Binder at the outset, a minibinder of 63 residues: SVNLNFRRFFEFFPYSPRFEAAAAALEEFLLEEYERRGGSEDWRRAIEEMRRLFREFRRRRNQ
Target, the RuvA protein from Candidatus Magasanikbacteria bacterium: MIAFLEGKIIALTSKNLVLLTPGGIGYEINTPKTQLEHYSINQSVQVFTYLKVSEKSMELFGFATQKQKDFFCLLLSVKSVGPKSAMHILGLGPIEDTRDAIARKDAAHLCAVQGMGKKTAERLVVELHTKIDTISCKEPMSETQESVFYETVDGLVALGYSKQEATTCVKTIFSVEETTATLLKKALQLMQR

The predicted pose of the binder on its target:
């Protein structure tokens, strides 16, 4: 199984790159468009790969990080999600945002905020929420406190703030006595300064 | 500023008491910013848009 490649980019298209390894082999690798935009011809890169073999084809899919590859593989475990669908889902928004929405069972966020199809979003939540909980390291909080924390962060993201900004802000002001409404107002006051 | 996405915000929250409370918190924030900024026209329009969308989403959810 081809799991990792290192080499020089000798071709770029809107869908893929060709990576020339030191051994003289050029690999055609399907890569998310957002990552292709950051690559240049002759650039030396390391690519984490997934090999898809079918009766009619052999295709490589490539990612800048192991974390991206791991999430891609997790998406492939969902019934009716193939490599093209998984690549599309990765392109909809930040992985952390998608993972967090799945963990909290928020199909509405996936649909409304990221533009995912409704049936796909519901299937991801149903099939992946327990797997993400198992993989994720969570701080020791009650289930209710955890729900309030993430709901507030996601509300701020829906308003247009970045996940990082919203998470940092809410983390600073979070307490067991807060509700989504009180946290949201406090966070907005701090972030609008 | 006025580049907040109220439509996405209301689409995010399922119908619940938390939807009502979150909308109230957002409105209170906007009103306080409007006053703090001396009655800025941009913030007045943001409040009006937020209220319009809140009524739209509340109506849909109450059938």
């Amino acid at each position: 199984m081809i799991a990792f490649l290192e080499g020089k980019i000798i071709a770029l298209t809107s869908k893929n790159l060709v990576l020339l390894t030191p051994g003289g082999i050029g690999y055609e690798i399907n890569t998310p468009k957002t990552q292709l935009e950051h690559y240049s011809i002759n650039q030396s890169v390391q690519v984490f790969t997934y090999l898809k073999v079918s009766e009619k084809s052999m295709e490589l899919f490539g990612f800048a990080t192991q974390k991206q590859k791991d999430f891609f593989c997790l998406l492939l475990s969902v019934k009716s999600v193939g490599p093209k669908s998984a690549m599309h889902i990765l392109g909809l928004g930040p992985i952390e945002d998608t993972r967090d929405a799945i963990a909290r069972k928020d199909a509405a966020h996936l649909c409304a905020v990221q533009g995912m199809g409704k049936k796909t979003a519901e299937r991801l939540v149903v099939e992946l929420h327990t797997k993400i909980d198992t993989i994720s390291c969570k701080e020791p909080m009650s289930e209710t406190q955890e729900s309030v924390f993430y709901e507030t962060v996601d509300g701020l993201v829906a308003l247009g703030y970045s996940k990082q900004e919203a998470t940092t802000c809410v983390k600073t002001i979070f307490s067991v006595e807060e509700t989504t409404a009180t946290l949201l107002k406090k966070a907005l006051q701090l972030m609008q300064r | 500023s006025v580049n907040l996405n109220f439509r996405r915000f209301f689409e995010f929250f399922p119908y619940s008491p938390r939807f009502e409370a979150a909308a109230a918190a957002l409105e209170e924030f906007l009103l306080e910013e409007y006053e703090r900024r001396g009655g800025s026209e941009d913030w007045r329009r943001a409040i009006e848009e937020m209220r319009r969308l809140f009524r739209e989403f509340r109506r849909r959810r109450n059938q």

RuvA works with the motor protein RuvB to move Holliday junctions along DNA. Every structure here is a computed model, and every verdict on binding is a prediction that rests on the modelled interface, not a measurement.

Let's look at the site first. On the target, it is mostly helical. One end offers Glu151, Asp154 and Gly155, followed by Val157, Ala158 and Leu159, with Tyr161 in a nearby loop. A second stretch runs from Thr180 and Ala181 through Leu184, Lys185 and Leu188 to Gln189 and Gln192. So the surface mixes greasy patches with acidic, basic and polar spots.

The binder meets it with a loop and three helices. Leu4 and Asn5 sit in the opening loop. Arg8, Phe9, Phe12 and Phe13 line helix 1, and Arg18 follows in a loop. Ala25, Leu26, Glu28, Phe29 and Glu32 come from helix 2, and Trp43 from helix 3. We change the binder only, and compare each candidate with the best design so far.

## Candidate 1: F13L and W43D

Two swaps arrive together, one in helix 1 and one in helix 3. The pair is a poorer predicted binder, so the starting design stays. Phe13 had rested against the target's Glu151 and Thr180, and Trp43 against its Gln192; neither replacement keeps a steady contact. The binder's Val2 gains contacts with Tyr161 and Gln192, but these don't appear to compensate. A likely reason is the loss of two broad aromatic surfaces, though we can't divide the blame.

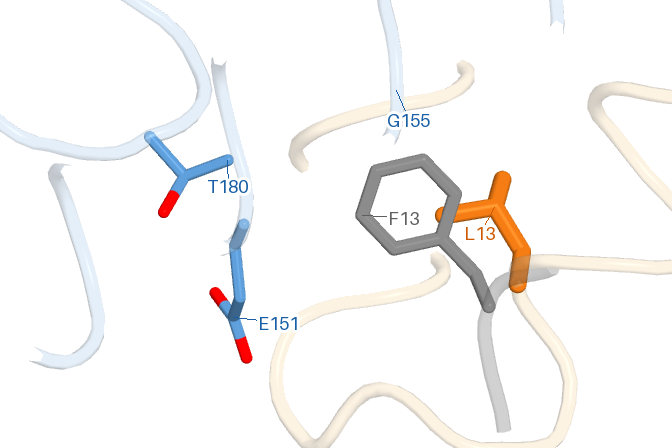
Close-up of F13L, with the old side chain in gray, the new one in orange and the target's Glu151, Gly155 and Thr180 in blue. The close-ups each come from a single predicted structure, whose polar contacts are dashed; the description keeps to bonds found in a majority of the models.

## Candidate 2: L4I and F12N

Here the opening loop and helix 1 change at once. Predicted binding is much weaker, and the starting design remains our reference. Leu4 had nestled against the target's Leu159 and Tyr161, while Phe12 covered Glu151, Asp154 and Gly155. The model finds no trustworthy arrangement for the new pair, so replacement contacts can't be read. Asparagine is smaller and more polar than phenylalanine, which may hurt, but the pair doesn't isolate it.

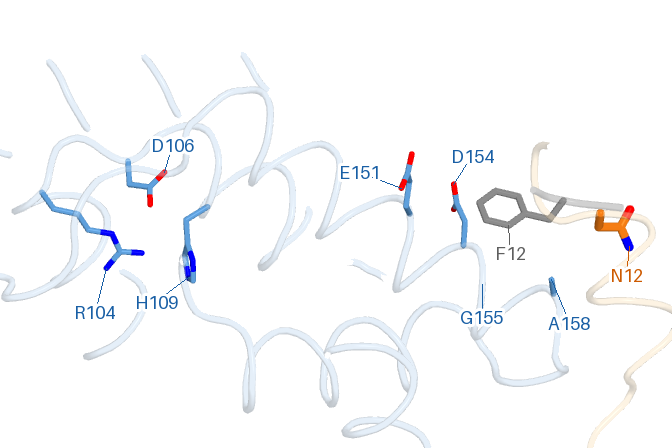
Close-up of F12N near the target's Glu151, Asp154, Gly155 and Ala158.

## Candidate 3: N5D

This single swap sits in the opening loop. The modelled interface holds about level, and we carry nothing forward. Asn5 shares a backbone-to-backbone hydrogen bond with the target's Leu159, and Asp5 keeps it, although the side chain's packing on Leu159 goes. Since the bond belongs to the backbone, it probably matters little which of these two similarly sized side chains is attached.

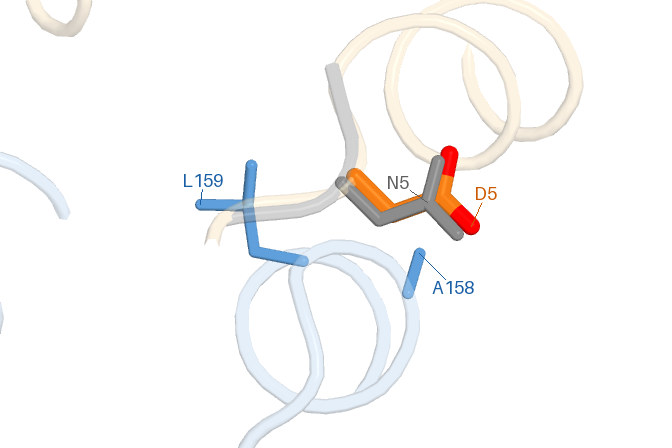
Close-up of N5D beside the target's Ala158 and Leu159.

## Candidate 4: E28Q

Now helix 2, where a charged side chain becomes a neutral one of similar size. Predicted stability is essentially unchanged, so the best design so far stays put. Glu28 both leans on the target's Lys185 and forms a salt bridge with it. Gln28 gives up the salt bridge but keeps the packing, which may be why the loss costs so little.

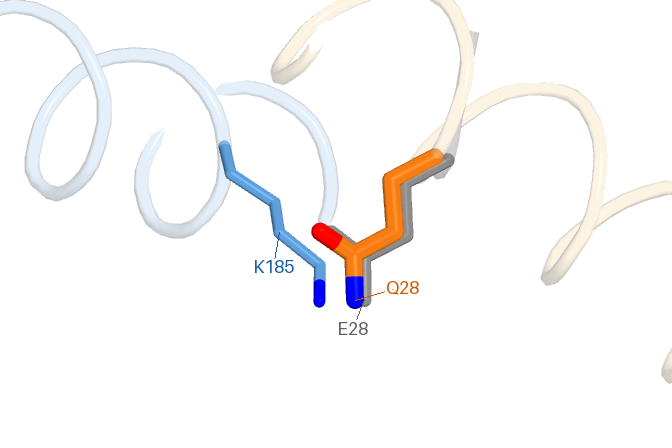
Close-up of E28Q at the target's Lys185.

## Candidate 5: E32P

One turn further along helix 2, proline replaces glutamate. The swap is predicted to destabilize the complex, and it is dropped. Glu32 had made a salt bridge with the target's Lys185 and a hydrogen bond to its Gln189. Pro32 makes no steady contact with either. Its side chain has no charge and no hydrogen-bonding group, so it can't replace those interactions.

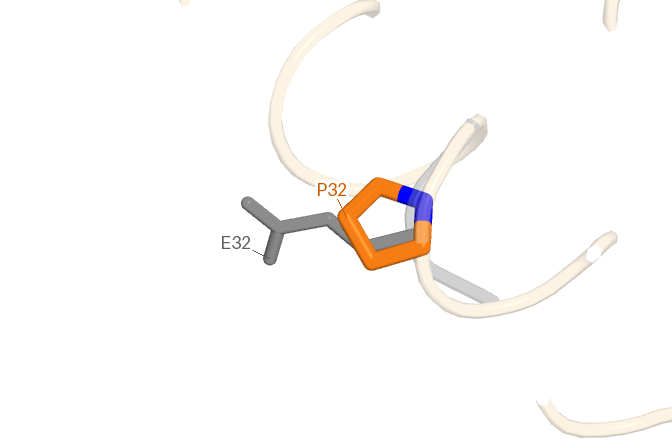
Close-up of E32P, with the old binder laid onto the new pose and no target residue close enough to be drawn.

## Candidate 6: W43N

This time Trp43 in helix 3 changes alone. The result is a poorer predicted binder, and the starting design still leads. Trp43 had packed on the target's Gln192, and Asn43 has no steady contact there. The plain inference is size: asparagine is far smaller than tryptophan and offers much less surface to lay against Gln192.

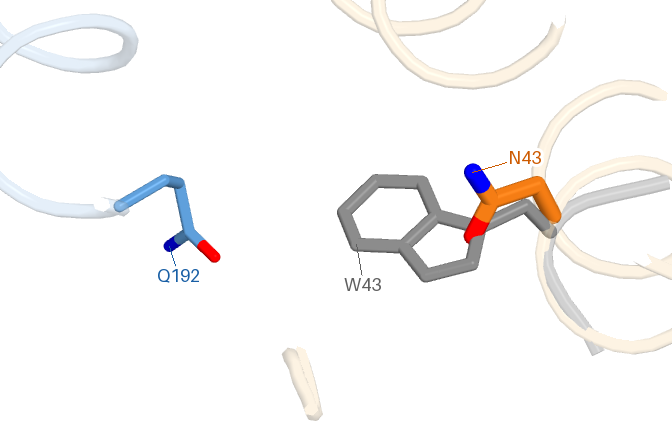
Close-up of W43N at the target's Gln192.

## Candidate 7: F13R and A25F

Helix 1 gains a charge while helix 2 gains bulk. The modelled interface deteriorates badly, and neither swap is kept. Before, Phe13 touched the target's Glu151 and Thr180, and the small Ala25 fitted against Ala181. No dependable pose emerges for the new pair. Phenylalanine may simply be too large where alanine fitted, but the two effects can't be separated.

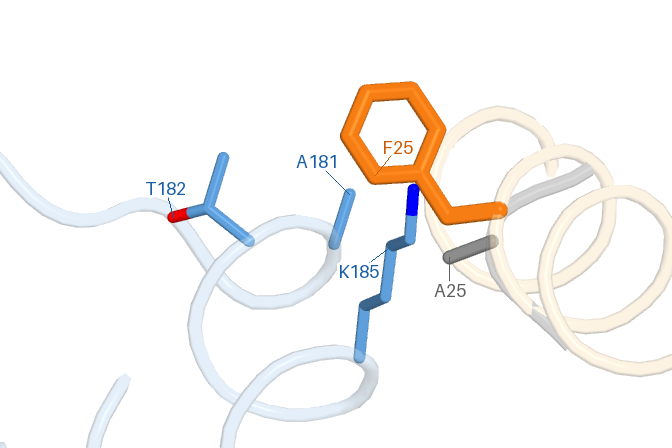
Close-up of A25F near the target's Ala181, Thr182 and Lys185.

## Candidate 8: R18D

In the loop after helix 1, a positive side chain turns negative. Predicted binding is weaker, so Arg18 stays. Arg18 had packed on the target's Glu151 and formed a salt bridge with it. Asp18 instead places a negative charge close to that same negative residue. Attraction probably gives way to repulsion.

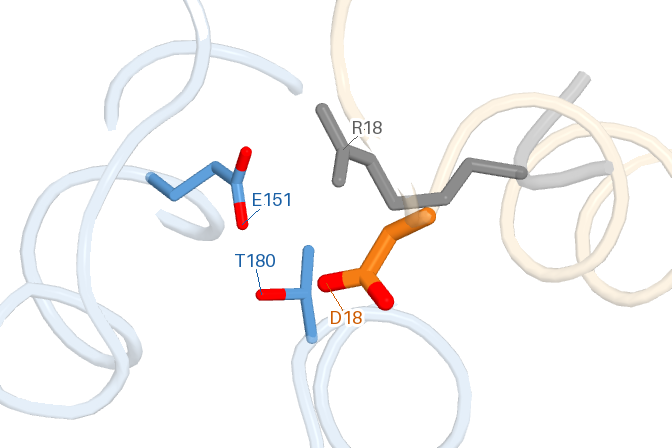
Close-up of R18D facing the target's Glu151 and Thr180.

## Candidate 9: F13H and F29R

Two phenylalanines go, one from helix 1 and one from helix 2. This is a far poorer predicted binder, and the best design so far is untouched. Phe13 had met the target's Glu151 and Thr180; Phe29 had covered Leu188, Gln189 and Gln192. Again the model commits to no reliable pose. Both new side chains are more polar than phenylalanine, a plausible handicap, but their shares remain unknown.

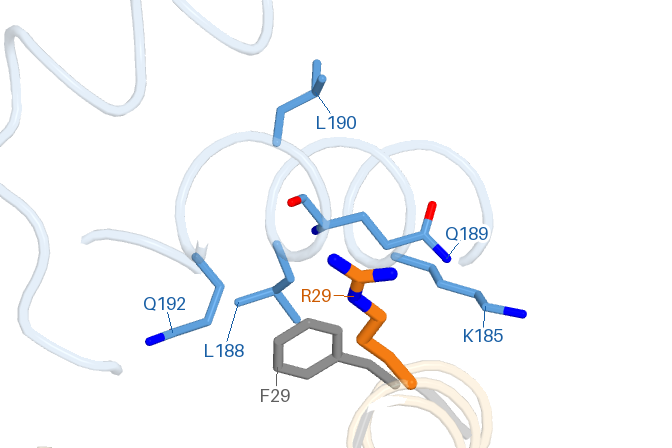
Close-up of F29R, laid onto the earlier design's pose, by the target's Lys185, Leu188, Gln189 and Gln192.

## Candidate 10: A22L and F29E

Both swaps lie in helix 2. Together they are predicted to destabilize the complex severely, and they are set aside. Ala22 had only grazed the target's Ala181 and Leu184, whereas Leu22 packs on Thr180 and Ala181. Glu29 still touches Leu188 and Gln189, and adds a hydrogen bond to Gln189, but loses Gln192. Over in helix 1, Phe12 and Phe13 also lose contacts. Putting a charge beside Leu188 may be part of the problem.

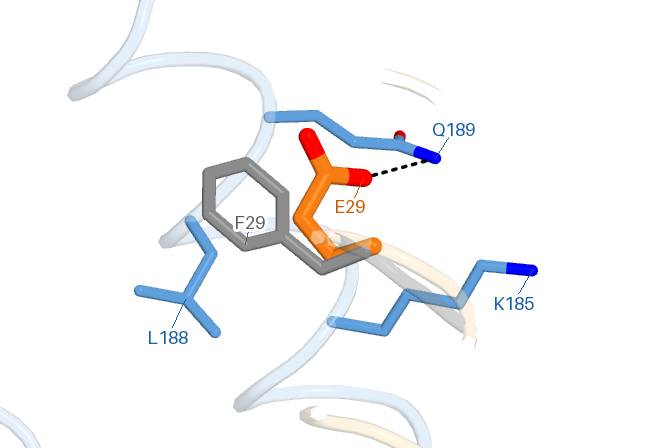
Close-up of F29E, with the old binder laid onto the new pose, near the target's Lys185, Leu188 and Gln189.

## Candidate 11: F29V

Position 29 now changes by itself, and stays greasy. Even so, the modelled interface deteriorates, and Phe29 is retained. Val29 packs on the target's Lys185 and Leu188 but no longer reaches Gln189 or Gln192. Neighbouring residues pick up some contacts, while Glu32 loses its salt bridge with Lys185. Valine's smaller side chain probably covers too little of this surface.

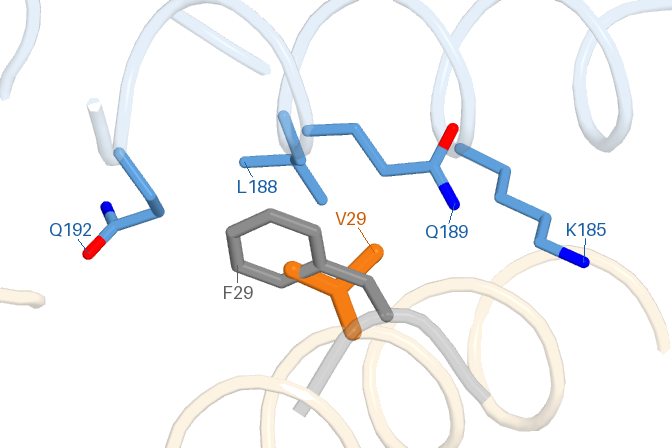
Close-up of F29V among the target's Lys185, Leu188, Gln189 and Gln192.

## Candidate 12: F12Y and A22V

Helix 1 gains a hydroxyl group, and helix 2 a slightly larger greasy side chain. The pair is a better predicted binder, and both swaps are carried forward. Tyr12 keeps Phe12's packing on the target's Glu151, Asp154 and Gly155, and adds a hydrogen bond to Asp154. Val22 packs on Thr180 and Ala181, where Ala22 barely made contact. The added contacts fit the gain, but we can't say which swap earns it.

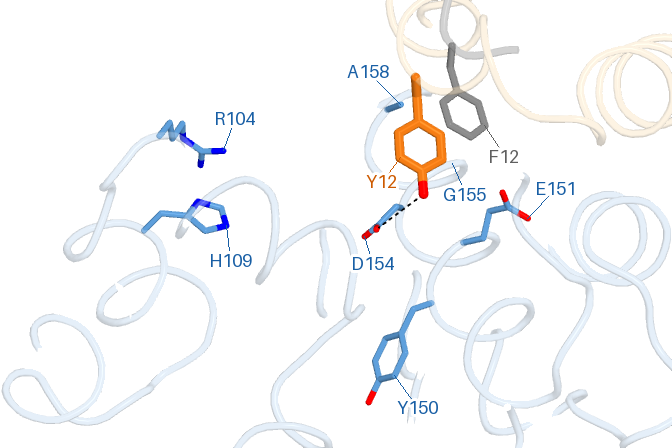
Close-up of F12Y with the target's Glu151, Asp154, Gly155 and Ala158.

## Candidate 13: R37Q

With Tyr12 and Val22 in place, we turn to the far part of helix 2. This swap leaves predicted binding about where it was, and Arg37 stays. Arg37 only brushes the target's Gln192, and Gln37 makes no steady contact. There was little interaction to lose, which probably explains the quiet result.

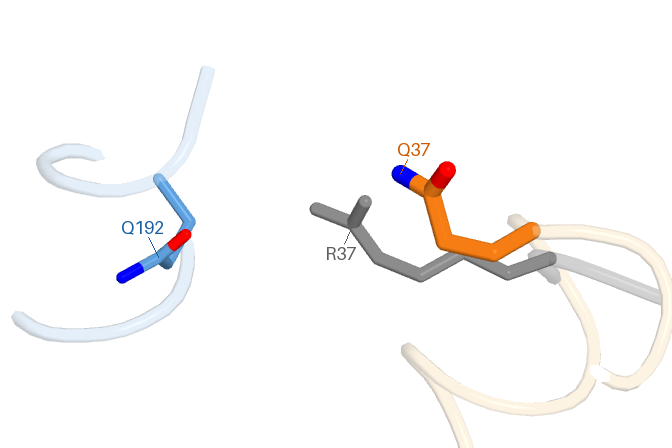
Close-up of R37Q near the target's Gln192.

## Candidate 14: L4A

Back to the opening loop, where leucine is cut down to alanine. Predicted binding is far weaker, and the swap is rejected. Leu4 packs on the target's Leu159 and Tyr161; Ala4 holds neither steadily. Alanine is probably too small to fill the space between binder and target here.

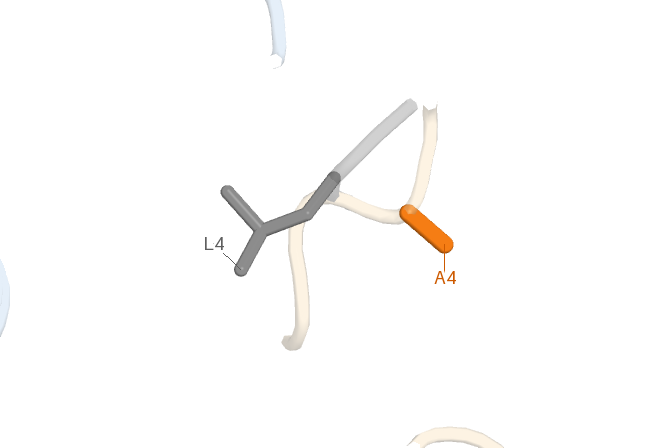
Close-up of L4A, with the old binder laid onto the new pose and no target residue close enough to be drawn.

## Candidate 15: R8E and S16K

One swap reverses a charge in helix 1, and the other adds one in the following loop. Together they make a poorer predicted binder, so neither is adopted. Yet Glu8 still packs on the target's Ala158, as Arg8 did, and Lys16 gains packing on Glu151, which Ser16 scarcely touched. The modelled contacts don't explain the drop.

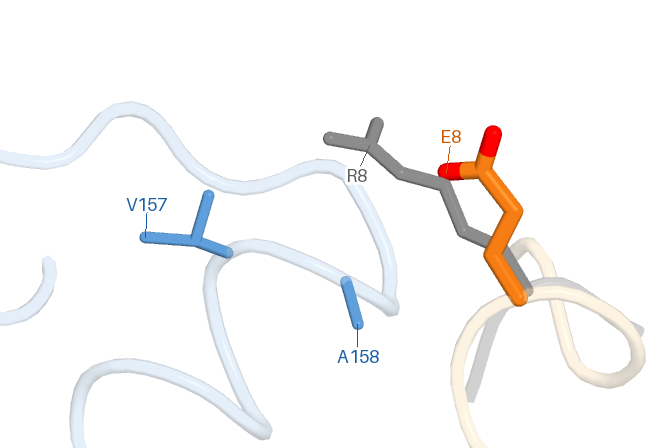
Close-up of R8E beside the target's Val157 and Ala158.

## Candidate 16: L4I

Leucine becomes isoleucine, the same atoms in a different branching. The swap is predicted to destabilize the complex strongly, and Leu4 remains. Ile4 keeps the target's Leu159 but loses Tyr161. Other contacts go too: the binder's Phe6 leaves Leu159, and Tyr12 leaves Glu151 and Gly155. The likely lesson is that shape matters here, not just greasiness.

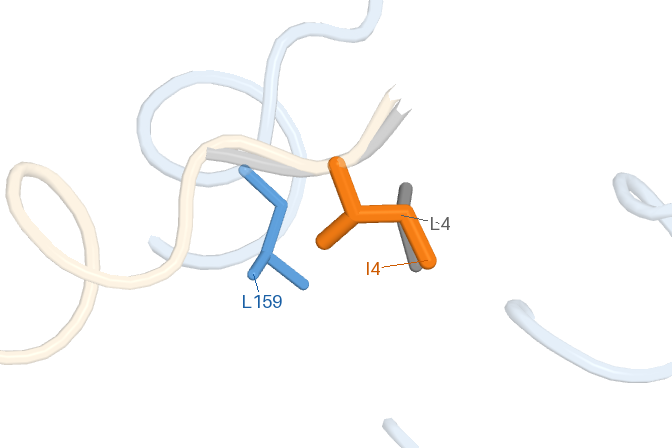
Close-up of L4I, with the old binder laid onto the new pose, at the target's Leu159.

## Candidate 17: P14L

This position lies in helix 1, away from the target. The modelled interface improves, and Leu14 joins the best design so far. Neither Pro14 nor Leu14 steadily touches the target, and a few contacts from Tyr12 and Val22 even disappear. The contacts therefore don't account for the gain. Leucine generally suits a helix better than proline, so a steadier binder is one possible reason.

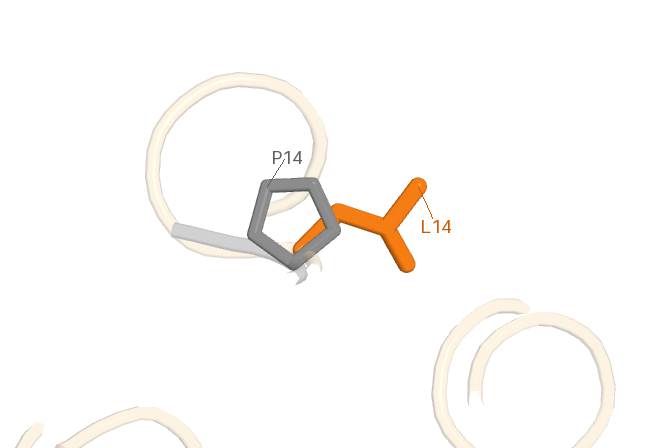
Close-up of P14L, where no target residue is close enough to be drawn.

## Candidate 18: F6L

Still in helix 1, a ring gives way to a smaller greasy side chain. Predicted binding is about the same, and Phe6 stays. Phe6 packs on the target's Leu159, which Leu6 barely reaches, and the binder's Phe9 loses Gly155. Neighbours such as Leu4 also cover Leu159, which may soften the loss.

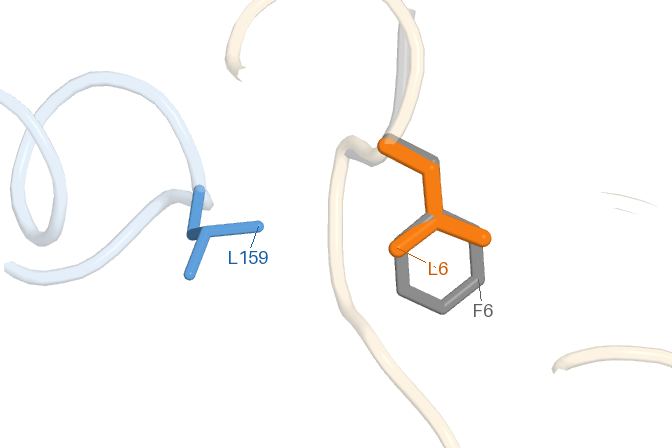
Close-up of F6L at the target's Leu159.

## Where we end up

The overall best is candidate 17, which carries F12Y, A22V and P14L. It is a far better predicted binder than the starting design.

Final binder: SVNLNFRRFFEYFLYSPRFEAVAAALEEFLLEEYERRGGSEDWRRAIEEMRRLFREFRRRRNQ

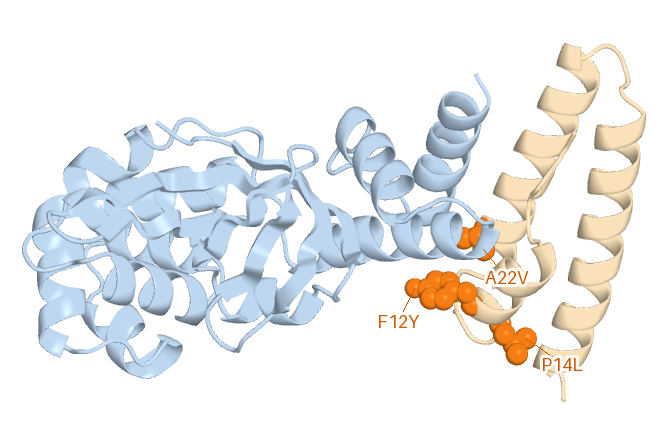
The whole final complex, with the target in pale blue, the binder in pale orange and the side chains that differ from the start as orange spheres.

## What this target wants from a binder

The predictions favor leucine at binder position 4, against the target's Leu159 and Tyr161. Alanine and isoleucine each fail badly there on their own. They also favor large aromatics at two places: Phe29, over Leu188, Gln189 and Gln192, and Trp43, against Gln192. Smaller single replacements weaken both.

Charge needs to match. Arg18 suits the target's Glu151, and aspartate there is unfavorable. Glu32 suits Lys185 and Gln189, and proline is a poor substitute. Glu28 also pairs with Lys185, but glutamine does about as well.

Some lessons stay tentative because swaps came in pairs. Tyr12, beside Asp154, and Val22, by Ala181, look good together. Phe13 seems worth keeping, though it was never changed alone. The same caution covers keeping Ala25 small and Arg8 positive.

Positions 5, 6 and 37 tolerate the swaps tried. Position 14 reminds us to look beyond contacts: leucine is favored over proline there without touching the target. Above all, the predictions advise against shrinking the greasy and aromatic anchors, or setting like charges face to face.